The target is an AAA family ATPase from Chloroflexota. The site lies across two helical stretches and neighbouring loop residues, and the binder is a nanobody. Every structure and outcome here is a computational prediction, and none comes from an assay.

Target sequence: MDSPLISIVGPCSAGKSELARRLRAVGYRVKEVRQEHSGIPTLWRRFSSPDCLIYLDVDLQSAAQREGLEKPSSWWVEEREVRLVHAREHADLYIDTSALTPAEIFERALEFLDTEVTERNKKFHHRGH

Starting nanobody: DVQLVESGGGSVQAGGSLRLSCAASGRTFSNYVMAWFRQAPGKEREFVVAIFWSSGVTSYADSVKGRFTISVDNAKDTVYLQMNSLKPEDTAVYYCAAIEIDDDGDFQFQYWGLGTQVTVSS

Numbering runs sequentially along each chain, without an antibody scheme. At the start, the binder's CDR2 meets target V26, Y28, F106, L110 and D114, while CDR3 covers target R22, A25, F106 and E107. Each step changes the incumbent, the best design so far, and is compared with it.

What does A50E+F52Y do in CDR2, where A50 rests on target V26 and F52 on target F106 and L110? Predicted binding is far weaker, and no reliable pose emerges. A carboxylate beside valine or a hydroxyl in a nonpolar patch could be costly to bury, but the two effects cannot be separated.

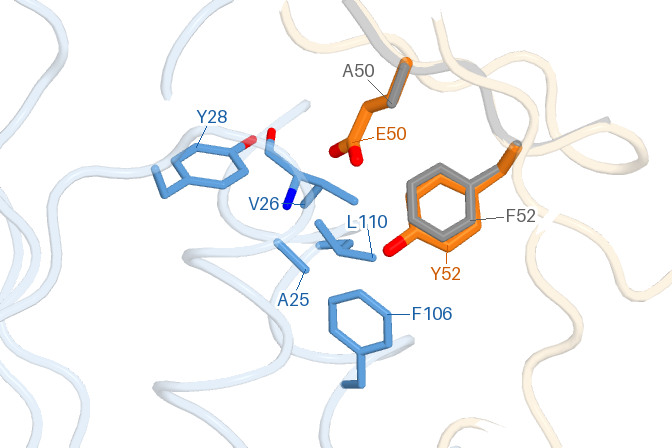
A50E+F52Y is laid onto the earlier pose, with old side chains gray, new ones orange, and target residues, including V26, F106 and L110, blue. In every panel, a dashed line is a polar contact in that particular model; a bond that most other predictions lack is treated as absent in the text.

How does V57Y+I101L+G105Q fare? V57 lies against target D114, I101 meets target F106 and E107, and G105 has no lasting partner. Computed binding goes down sharply, leaving the placement uncertain. The bulky tyrosine or reshaped leucine may fit poorly, though no single change can be blamed.

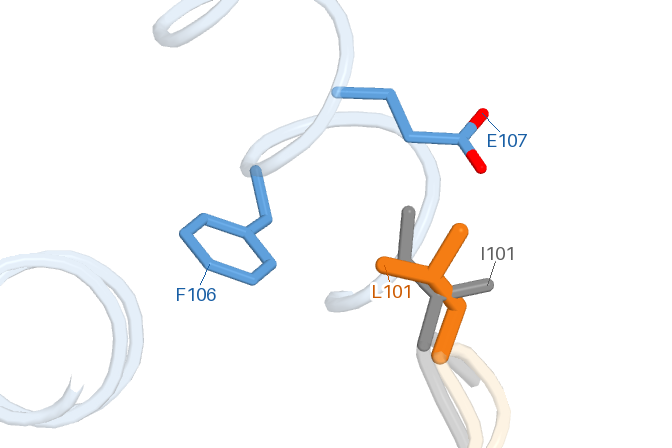
I101L is shown beside target F106 and E107.

What about I101T+G105R+D106N, all in CDR3? I101 contacts target F106 and E107, G105 holds nothing steadily, and D106 grazes target R21. The variant ranks about the same, so the incumbent stays. T101 loses that packing but makes a backbone hydrogen bond to target R22, which may compensate. R105 and N106 remain peripheral.

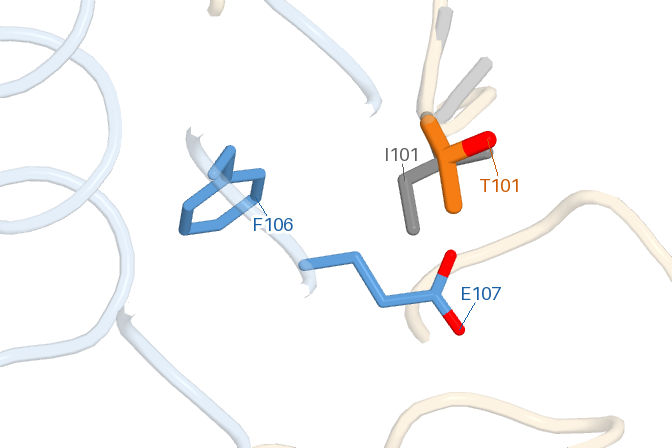
I101T appears with target F106 and E107.

What follows from F107Y+F109L, when binder F107 sits against target R22, A25 and F106, and F109 against target A25? The design is predicted to bind much worse and has no dependable pose. Position 107 may lack room for a hydroxyl, or position 109 may need a flat ring over the small alanine.

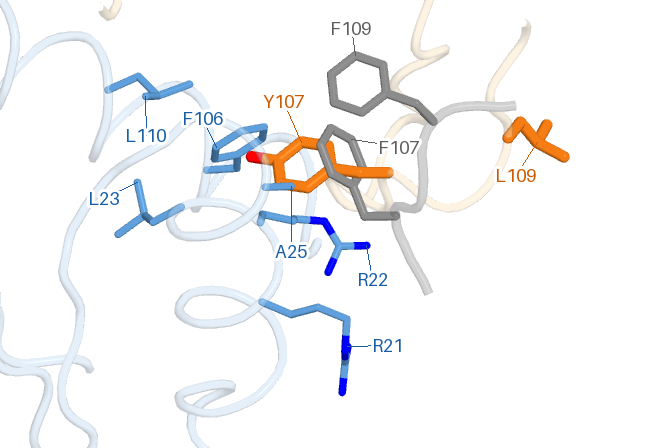
F107Y+F109L is overlaid on the earlier pose near target R22, A25 and F106.

How does D102I+G105A compare, given that D102 only brushes target A103 and G105 has no steady contact? The modelled interaction gets far weaker, with no settled pose. The contacts do not explain this. Since position 105 accepted arginine earlier, suspicion falls on losing D102, which might support the loop's shape.

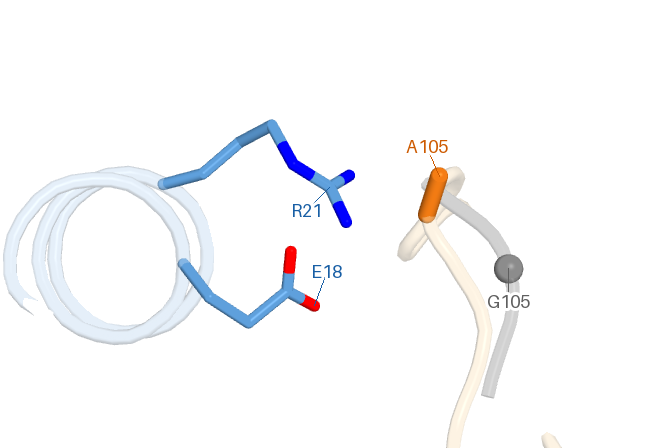
G105A is drawn with target E18 and R21.

What happens with F52L+Q108E? F52 leans on target F106 and L110, while Q108 has no regular target partner. Predicted binding is stronger, and both changes enter the incumbent. L52 now meets target E107 and L110, and E108 stays unengaged. Binder S55 gains a hydrogen bond to target E107, and binder K65 a salt bridge to target D114. Binder S59 loosens from target Y28, and binder D62 from target S3. The smaller leucine may let CDR2 settle differently against the helix, although neither change is tested alone.

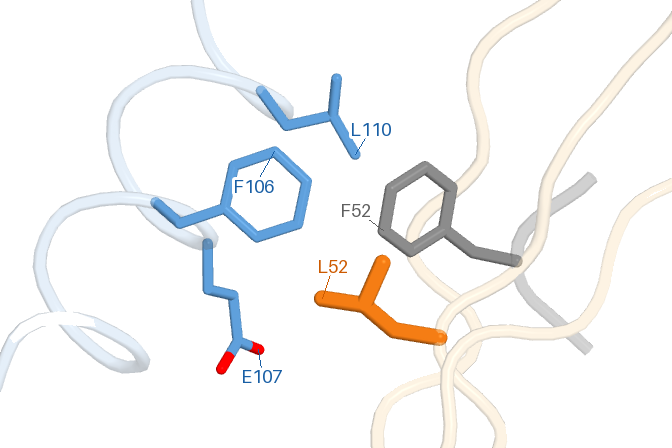
F52L is shown among target F106, E107 and L110.

What is the effect of S59T, where serine now only skims target V26, Y28, L110 and D114? Computed binding is essentially unchanged, and serine is kept. T59 nestles against target V26 and L110 and hydrogen-bonds to target Y28, so added contacts alone do not ensure a better rank.

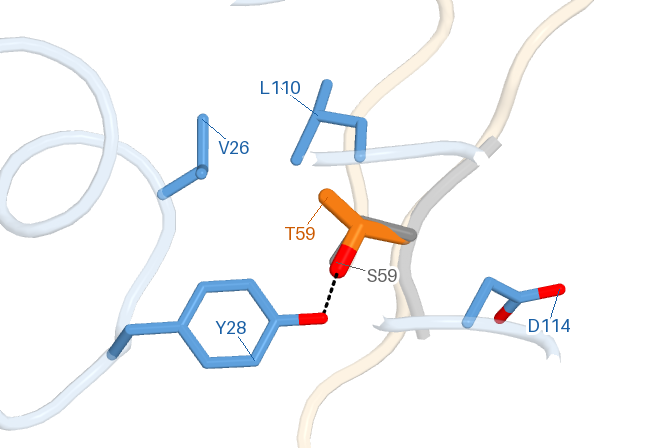
S59T appears beside target V26, Y28, L110 and D114.

And F109Y, at the ring resting on target A25? The modelled interaction gets stronger, making this the incumbent. Y109 keeps the packing and adds a hydrogen bond to the backbone of target A25. That likely explains the gain, since tyrosine supplies a donor without giving up the ring. Elsewhere, binder L52 picks up target F106 as binder F107 loses it, binder D62 regains its bond to the target S3 backbone, and the K65 salt bridge disappears.

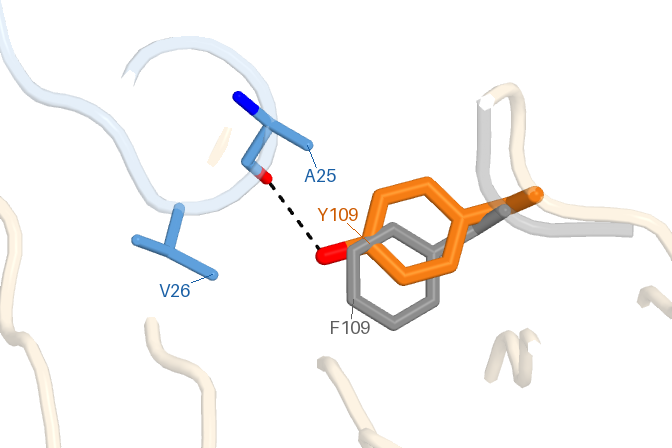
F109Y is shown with target A25 and V26.

Where does V57R+Y109F lead? V57 now lies on target L110 and E111, and Y109 both covers and hydrogen-bonds to target A25. The variant ranks far worse and cannot be placed reliably. Reverting to phenylalanine removes the hydroxyl, but the previous incumbent held a pose without it. That points to R57, probably too long and polar for a place against leucine.

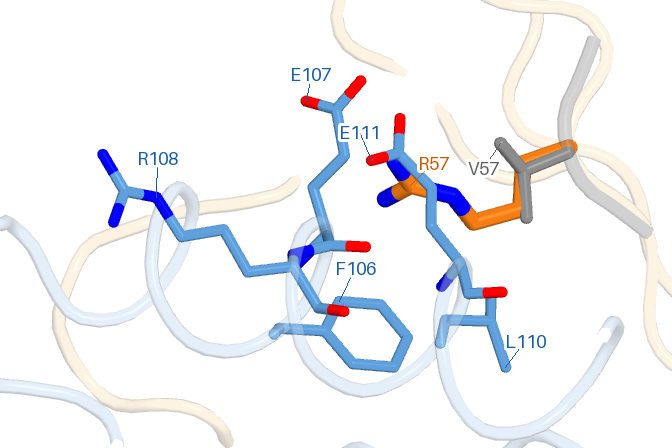
V57R is superimposed on the earlier pose near target E107, L110 and E111.

What comes of D102S+Y109S, with D102 lightly touching target R22 and A103, and Y109 engaging target A25? Predicted binding is much weaker, and no clear pose forms. Serine is probably too short to replace tyrosine's packing or hydrogen bond, though losing D102 may also matter.

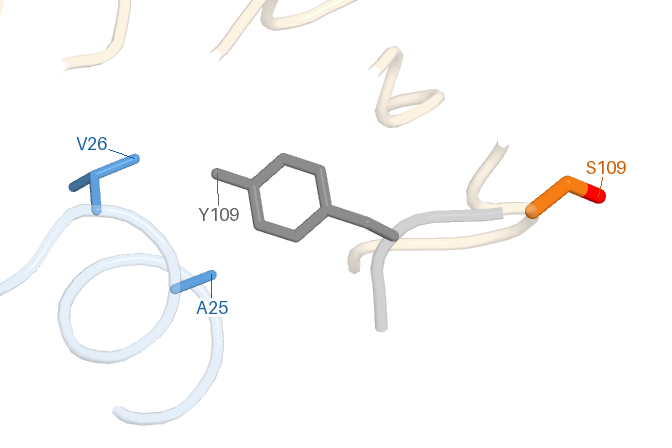
Y109S is set onto the earlier pose beside target A25 and V26.

How does the design respond to D106Y+F107Q? Binder D106 grazes target R21, and binder F107 rests on target R22 and A25. Computed binding goes down steeply, without a trustworthy pose. Polar glutamine plausibly makes a poor substitute for a ring against alanine and arginine's hydrocarbon stem, but the new tyrosine could contribute.

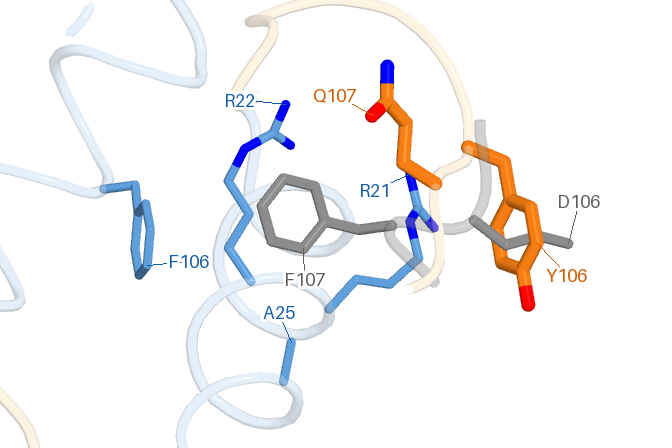
D106Y+F107Q is laid over the earlier pose with target R21, R22, A25 and F106.

What does S59G+D102L bring? S59 now touches target V26 and hydrogen-bonds to its backbone, while D102 skirts target R22 and A103. This design is predicted to bind far worse, and its placement is unresolved. Glycine removes the serine hydroxyl and may loosen the strand, and the loss of D102 is again a possible cause.

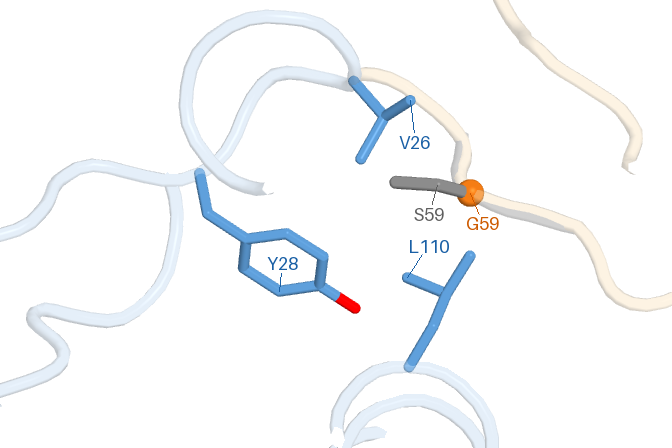
S59G is overlaid on the earlier pose by target V26, Y28 and L110.

How about S55I+F107L, where S55 scarcely reaches target E107 and binder F107 covers target R22 and A25? It ranks much worse, with no convincing pose. Leucine may not reproduce the ring's broad face, or isoleucine may sit badly beside the target's glutamate.

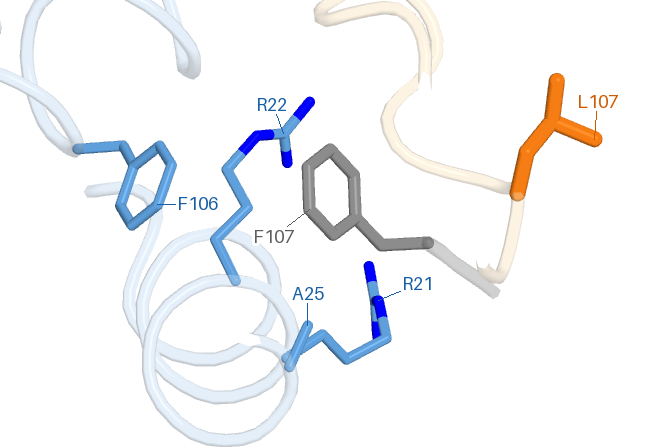
F107L is placed on the earlier pose near target R21, R22, A25 and F106.

What does I101V do to a residue that contacts target A103 and F106 and bonds through its backbone to target R22? Predicted binding stays about level, and the incumbent remains. V101 preserves all these contacts, suggesting that isoleucine's extra carbon adds little.

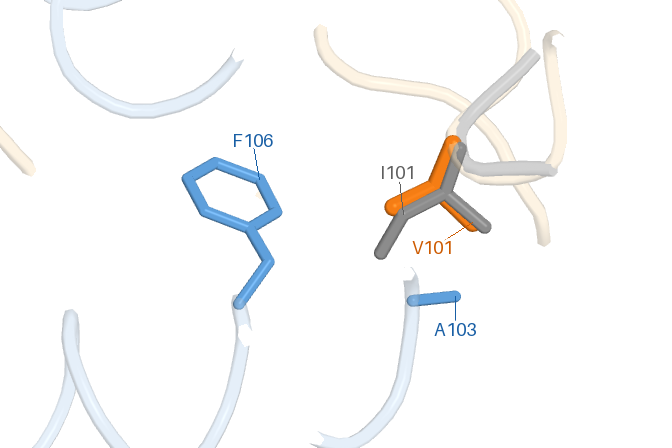
I101V is drawn beside target A103 and F106.

What results from L52I+V57I+S59R? L52 meets target F106, E107 and L110, V57 meets target L110 and E111, and S59 touches target V26 and bonds to its backbone. Computed binding goes up, and all three changes are kept. I52 retains the same partners, while I57 also reaches target E107. R59 hydrogen-bonds to the backbones of target V26 and G27 and lies along target V26 and Y28. Binder G105 gains a backbone hydrogen bond to target R21. Arginine's reach and multiple donors may suit the target's backbone carbonyls while the isoleucines fill space along the helix, but the credit belongs to the set.

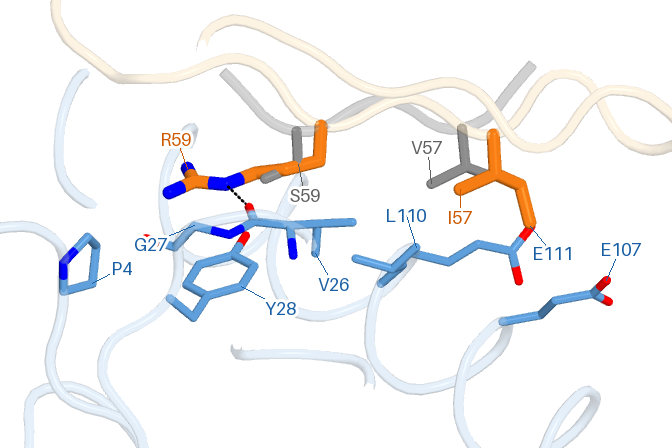
S59R and V57I are shown with target V26, G27, Y28, E107, L110 and E111.

The best design overall carries F52I+V57I+S59R+Q108E+F109Y. It ranks far better than the start, and its predicted interface is moderately confident.

Its sequence: DVQLVESGGGSVQAGGSLRLSCAASGRTFSNYVMAWFRQAPGKEREFVVAIIWSSGITRYADSVKGRFTISVDNAKDTVYLQMNSLKPEDTAVYYCAAIEIDDDGDFEYQYWGLGTQVTVSS

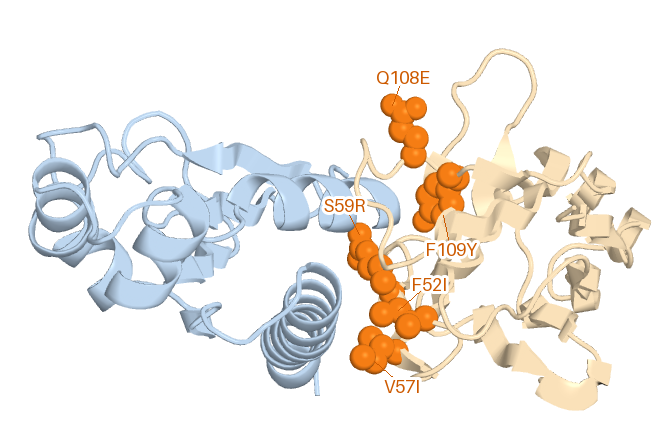
The whole final complex shows the target in pale blue and the binder in pale orange, with side chains that differ from the start as orange spheres.

For this target, the predictions favor nonpolar packing combined with hydrogen bonds to the target backbone from A25 to G27. On the binder, that means branched aliphatic side chains at 52 and 57 against the helix bearing target L110, arginine at 59 alongside them, and tyrosine at 109, the one gain traced to a single change. Binder F47 and A50 cover target V26, binder F107 lies over target R21, R22 and A25, and binder K65 pairs with target D114. At binder position 101, isoleucine and valine serve about equally.

The predictions disfavor arginine at 57, as well as variants that put charge at 50, put tyrosine at 52 or 57, strip the side chain from 59, remove the ring at 109, or replace binder F107 or D102. These warnings come from combined changes, so each is tentative. Even so, D102 suggests that a residue with little target contact is not necessarily free to change.